# Nanobody changes against a LysR family regulator

A phenylalanine on one helix of the target, a LysR family transcriptional regulator from Hymenobacter, sits where the starting nanobody's CDR2 and CDR3 loops meet. All structures and binding outcomes here are computed, with no measured affinities behind them.

Target sequence: MHISHLLRTDVSFRINGGLWVETTDAQRLIGVLRLDLLTHIQSLGSITKAAKQMGMSYKKAWELVSSLNALAARPLVMTTAGGRRGGGAEVTAEGQQLIQEFFTLQVRFEEFLRAEAARVL

Starting nanobody: QVQLVESGGGLVQAGGSLRLSCAASGYSLSDYHMGWFRQAPGKEREGVAAMNNDGKVKLYADSVKGRFTISRDKGKNTVYLQMDSLKPEDTATYYCAAAKSILELFSKGHWGQGTQVTVSS

In silico complex, binder last:
């Protein structure tokens, strides 16, 4: 299908889209928002600091982490009990692998969208 | 406005090494996630590597894992791609990119003009 004849020729267009992994009952599990949160947790060692960096509430960030962990086969984020410096959070090896695998998939998805734009637009 | 300049490309024999550099003109890169993608003539673009703003999260395409290393200087204004064990299939124009989301680096990022890498057999 080609839609270019339906569009203005003096405007540049691109195809855009989102990619996520969800359960078959359409609950979203894995997408850019949740994985960006994981990358900030990996960097900062703290869900609170990661939430602040992303401009979301601590409650929201905790809910996102908890939902990821609840549906994962093994924990993606583990919290550490506080000592005299307080508790922290760490992204597990499984969580780091998920970030890496989604990055690979996201890059291939973006390549697909770009290739299809040449066909449709 | 972020302006990026890649350098360090050239001709190298298979098995050799190159180090690419990417520097911001007039801007600090300390708040940006950085990455590299490549494109050979007649081929689709391929994401190569990505790194978060503090350098603690690094992601690689499967085709380059173990051979390429992304890094940045302590001033965080220059990003590098160390390319070891180069193969003829690594021949491409290499572009750096900067964005506020590591997972959308190649869809929403700012890109440089590119540097040519040619690997001869």
């Amino acid at each position: 299908m080609h839609i270019s004849h339906l569009l203005r020729t003096d405007v540049s267009f691109r195809i855009n889209g989102g990619l996520w992994v969800e359960t078959t009952d359409a609950q979203r599990l894995i997408g850019v928002l949740r994985l960006d949160l994981l990358t900030h947790i990996q960097s900062l060692g703290s869900i609170t600091k990661a939430a602040k960096q992303m401009g979301m509430s601590y409650k929201k960030a905790w809910e996102l982490v908890s939902s990821l962990n609840a549906l994962a086969a093994r924990p993606l984020v583990m919290t550490t009990a506080g000592g005299r410096r307080g508790g922290g959070a760490e992204v597990t090896a499984e969580g780091q692998q998920l970030i890496q695998e989604f990055f690979t998939l996201q890059v291939r998805f973006e390549e697909f969208l770009r290739a299809e734009a040449a066909r449709v637009l | 406005q972020v302006q990026l300049v890649e350098s360090g490309g050239g001709l190298v024999q298979a098995g050799g090494s190159l180090r690419l550099s990417c520097a911001a003109s007039g801007y600090s890169l300390s708040d940006y996630h950085m990455g590299w993608f490549r494109q050979a003539p007649g081929k689709e673009r391929e994401g190569v590597a990505a790194m978060n703003n503090d350098g603690k999260v690094k992601l690689y395409a499967d085709s380059v894992k173990g051979r390429f290393t992304i890094s940045r200087d302590k001033g965080k204004n220059t990003v590098y791609l160390q390319m070891d064990s180069l193969k003829p299939e690594d021949t491409a124009t290499y572009y750096c990119a900067a964005a506020k989301s590591i997972l959308e680096l190649f869809s929403k990022g700012h890109w440089g003009q590119g540097t040519q890498v040619t690997v001869s057999s």

That phenylalanine is target F103. Its helix forms the site together with a second, which carries target V32 through S43. Each candidate makes one change to the parent, the best binder so far.

## K56L

Binder K56, in CDR2, rests against target S43 and hydrogen-bonds to its backbone. With K56L, predicted binding weakens, and lysine stays. The candidate has no reliable pose, but leucine's side chain cannot donate that hydrogen bond, which may explain the loss.

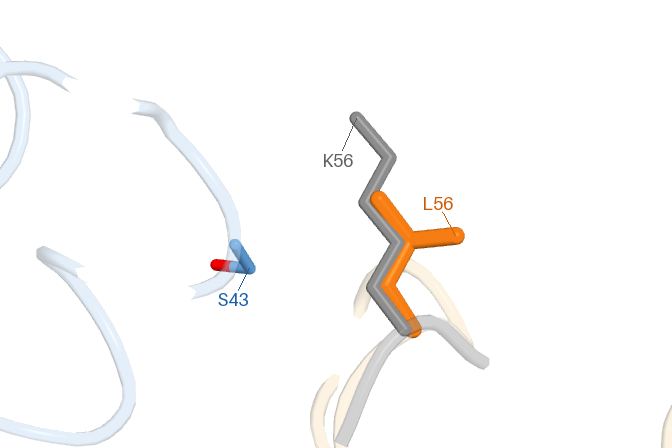
K56L beside target S43, with the old side chain gray, the new one orange and the target blue. Here and below, any dashes link polar atoms that lie close in one sampled model; only those that persist from model to model count as bonds in the text.

## F106G

Binder F106, in CDR3, lies against target F103. From what the model says, F106G likely enhances binding, and the candidate becomes the parent.

The glycine backbone hydrogen-bonds to target E110. In the framework, binder F37 gains contact with target V107, while binder R45 stops packing against target R114. Removing the bulky ring may let the binder settle better along the helix.

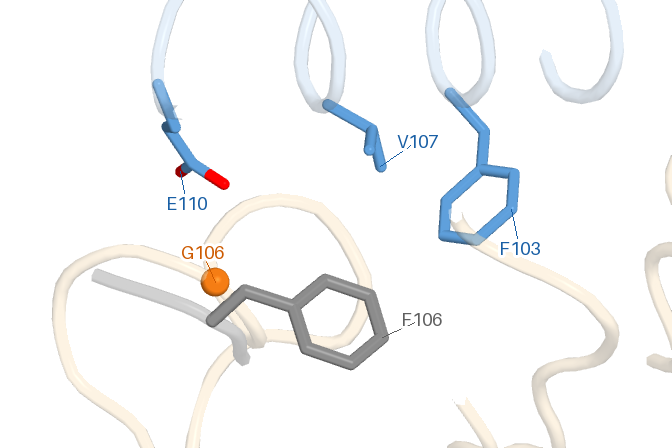
F106G with target F103, V107 and E110.

## L59F

Binder L59, in CDR2, nestles against target I99, Q100 and F103. The L59F variant shows poorer predicted binding and is set aside. The ring still touches target I99 and Q100 but loses F103, suggesting that it fits this surface less well than leucine.

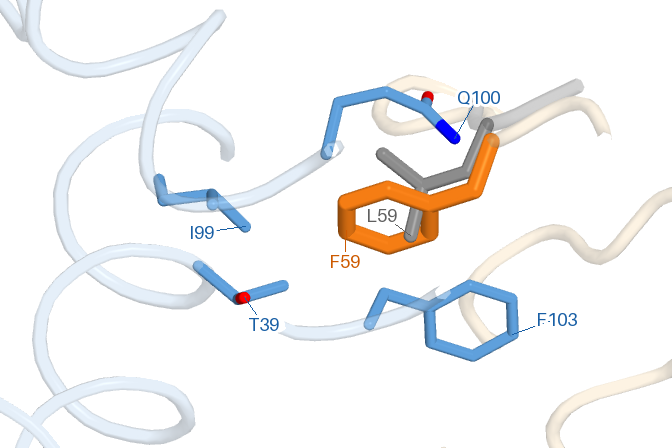
L59F with target T39, I99, Q100 and F103.

## I102L

Binder I102, in CDR3, only grazes target D36, T39 and F103. The binder is altered by I102L, and its modelled grip tightens, so the change is carried forward.

Leucine sits against target T39, and neighboring binder L103 gains contact with target D36, although binder S101 loses its hydrogen bond there. Moving the side chain's branch away from the backbone probably eases packing against this helix.

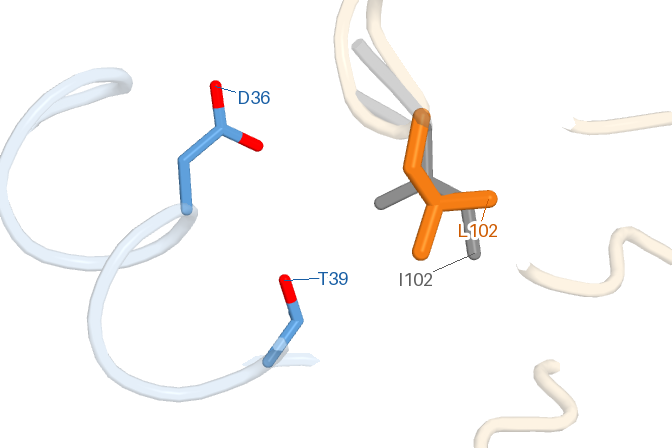
I102L with target D36 and T39.

## K108Y

Binder K108, in CDR3, makes no lasting contact with the target. The K108Y mutant is expected to bind more avidly than the parent, and replaces it.

Tyrosine makes no lasting contact either. Elsewhere, binder E44 shifts from target E111 to R114 and A115, binder F37 leaves target V107, and one pairing of like charges gives way to another. The effect may be indirect; the contacts do not clearly explain it.

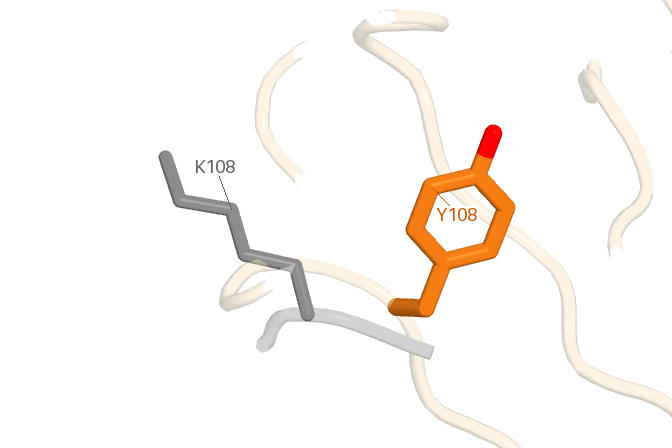
K108Y, with no target residue near enough to draw.

## L103E

Binder L103, in CDR3, presses against target L35, D36 and F103, while its backbone hydrogen-bonds to target D36 and Q106. The prediction classes L103E as strongly affinity-reducing, and the parent stands. No dependable pose emerges. A carboxylate is probably costly to bury among hydrophobic side chains and beside acidic target D36.

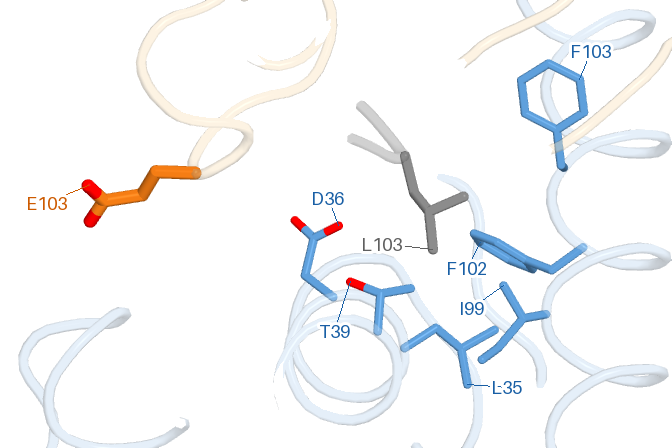
L103E laid onto the parent's pose, with target L35, D36, F102 and F103.

## L59F again

In the parent now carrying F106G, I102L and K108Y, binder L59 still touches target I99, Q100 and F103. With L59F, predicted binding weakens sharply, and leucine stays. This time the model cannot place the binder with confidence. The intervening changes may leave less freedom to accommodate a ring.

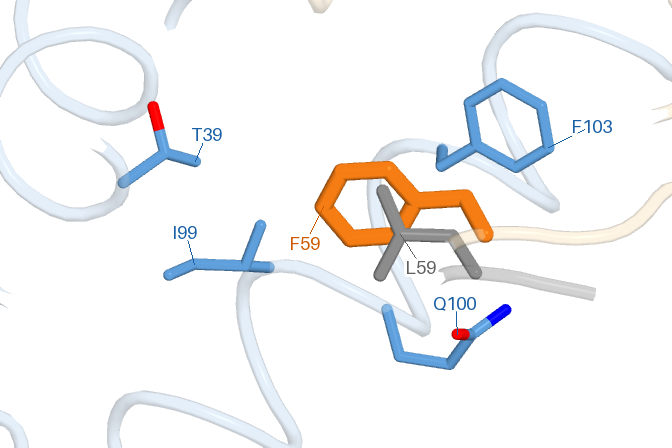
The repeated L59F change with target T39, I99, Q100 and F103.

## L59M

L59M puts a flexible, unbranched side chain where binder leucine meets target I99, Q100 and F103. According to the model, it likely diminishes binding greatly, so it is dropped.

Methionine reaches the same residues, but the backbone hydrogen bond from binder L102 to target D36 disappears. Taken with L59F, this suggests that leucine's shape matters beyond its hydrophobicity.

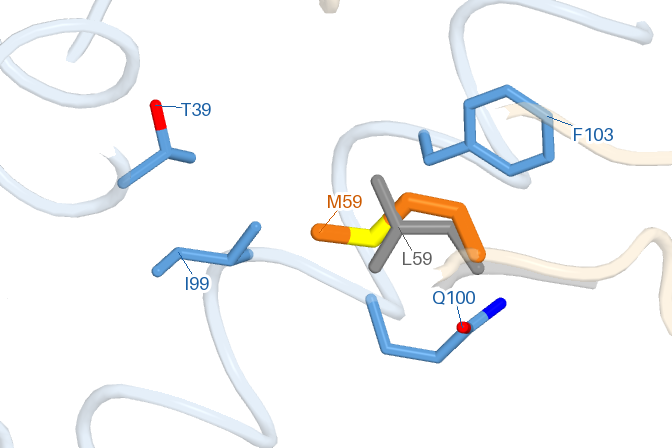
L59M with target T39, I99, Q100 and F103.

## L103F

L103F enlarges the binder leucine lodged against target L35, D36 and F103. The variant shows far poorer computed binding and is not kept.

The ring touches target V32, L35, F102 and F103, and the backbone keeps its bond to target Q106 but loses the one to D36. Farther away, binder D62 parts from target T104, and binder E44 from target R114. The extra bulk may shift the whole binder, at a cost the new contacts do not repay.

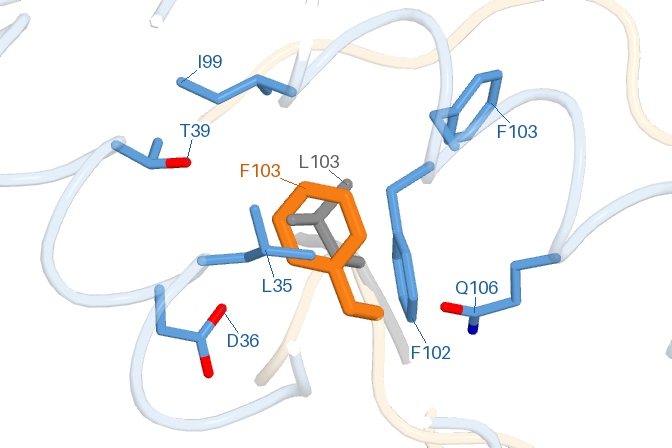
L103F with target L35, D36, F102, F103 and Q106.

## L105F

Binder L105, in CDR3, lies along target F103, Q106, V107 and E110. Changing it to phenylalanine loosens the predicted grip considerably, and the parent is retained.

The ring meets the same residues, but binder L103 no longer packs against target D36, and binder G106 loses a backbone hydrogen bond to target R14. A new bond from binder R45 to target R114 apparently cannot offset the disturbance to CDR3.

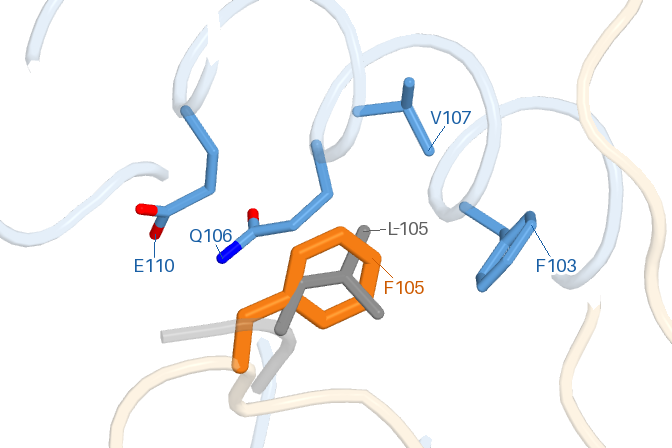
L105F with target F103, Q106, V107 and E110.

## L105E

L105E places an acid where binder leucine contacts target F103, Q106, V107 and E110. The mutant is expected to bind far less avidly than the parent and is discarded. Its pose is uncertain. Glutamate probably covers the hydrophobic patch poorly and repels target E110.

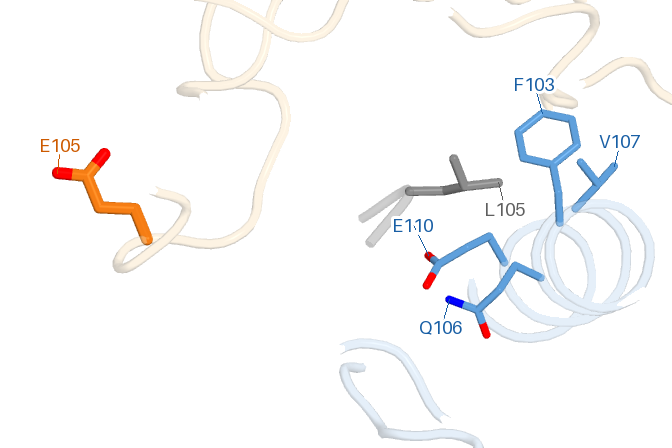
L105E laid onto the parent's pose, with target F103, Q106, V107 and E110.

## G106N

In the current parent, the backbone of binder G106 hydrogen-bonds to R14, in a target loop. G106N is classed as roughly neutral for predicted affinity, so glycine stays.

Asparagine keeps that bond, adds one to target N16 and touches target E110, while binder D62 gains a salt bridge to target R108. These additions bring no clear benefit. The tolerance suggests that F106G helps by removing the ring more than by supplying glycine's flexibility.

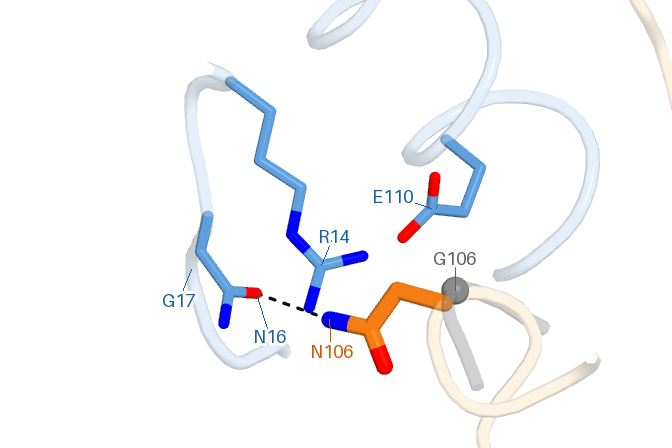
G106N with target R14, N16, G17 and E110.

## L103Q

L103Q offers a neutral amide to target L35, D36 and F103 in place of the binder's leucine. With this change, modelled binding falls steeply, and the parent stands. No convincing pose is found. Since glutamine is uncharged, repulsion alone is unlikely to explain L103E; lost hydrophobic packing fits both.

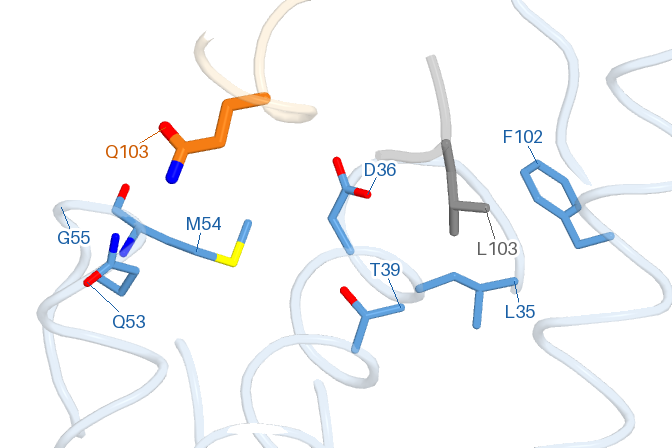
L103Q laid onto the parent's pose, with target L35, D36, T39 and F102.

## S101T

Binder S101, in CDR3, hydrogen-bonds to target D36 in the current parent. The model suggests that S101T has little effect on binding, and serine is kept.

Threonine only brushes target V32 and D36, and binder L103 also loses its contacts with D36. Those interactions therefore seem dispensable here, so their loss in other candidates may be only part of the explanation.

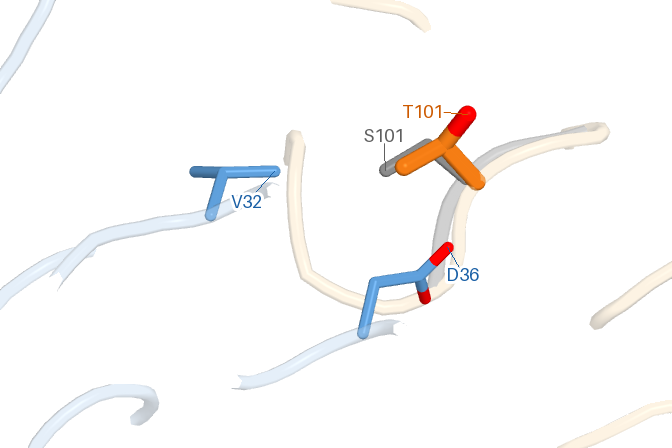
S101T with target V32 and D36.

## L103P

L103P changes both the binder side chain facing target L35, D36 and F103 and the backbone bonded to target D36 and Q106. The mutant is predicted to bind much less avidly than the parent and goes no further. It cannot be placed reliably. Proline lacks leucine's reach and a backbone NH, and may also distort the loop.

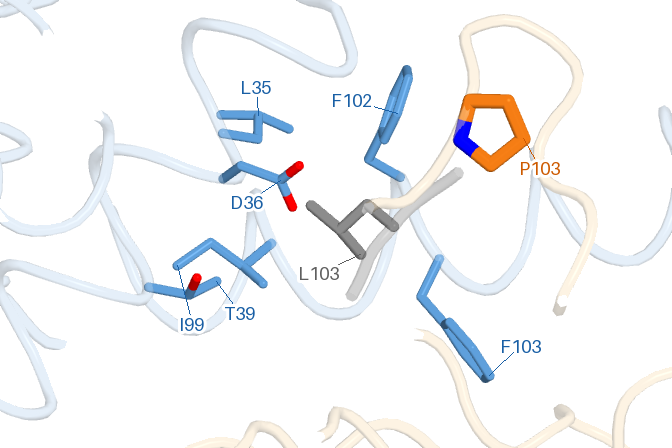
L103P laid onto the parent's pose, with target L35, D36, F102 and F103.

## E104S

Binder E104, in CDR3, leans on target V32. The computed verdict on E104S is roughly affinity-neutral, leaving the parent in place. Serine still touches target V32, so glutamate's length and charge appear unnecessary. Binder D62 loses its hydrogen bond to target T104, and binder K65 its contact with target Q100, without evident cost.

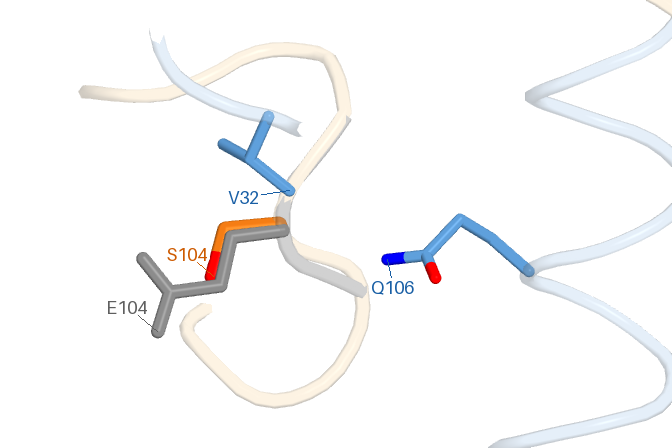
E104S with target V32 and Q106.

## The resulting design

The best design combines F106G, I102L and K108Y. It is predicted to bind far better than the starting nanobody, with a confidently modelled interface.

Final nanobody: QVQLVESGGGLVQAGGSLRLSCAASGYSLSDYHMGWFRQAPGKEREGVAAMNNDGKVKLYADSVKGRFTISRDKGKNTVYLQMDSLKPEDTATYYCAAAKSLLELGSYGHWGQGTQVTVSS

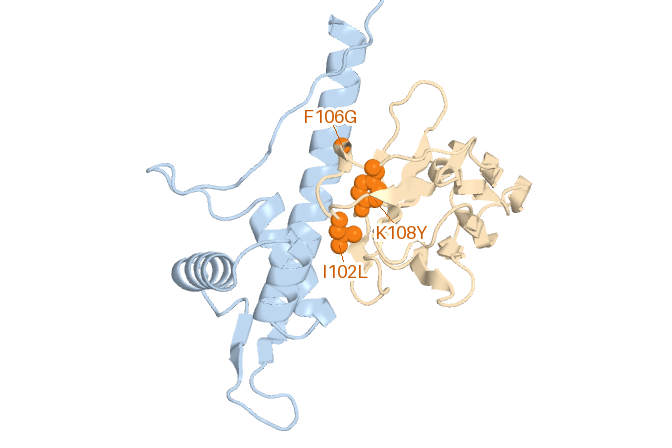
The whole final complex, with the target pale blue, the binder pale orange and the changed side chains as orange spheres.

## What this target wants

The predictions favor leucines at binder positions 59, 103 and 105, gathered around target F103. Fit appears as important as hydrophobicity: avoid phenylalanine at all three, methionine at 59, glutamate at 103 and 105, and glutamine or proline at 103.

Around that core, they favor binder L102 against target T39 and binder K56 bonded to target S43. Binder position 106 does better with glycine or asparagine than with phenylalanine, and 108 with tyrosine than with lysine, for unclear reasons. Binder positions 101 and 104 look more forgiving, accepting threonine and serine respectively with little change in predicted binding.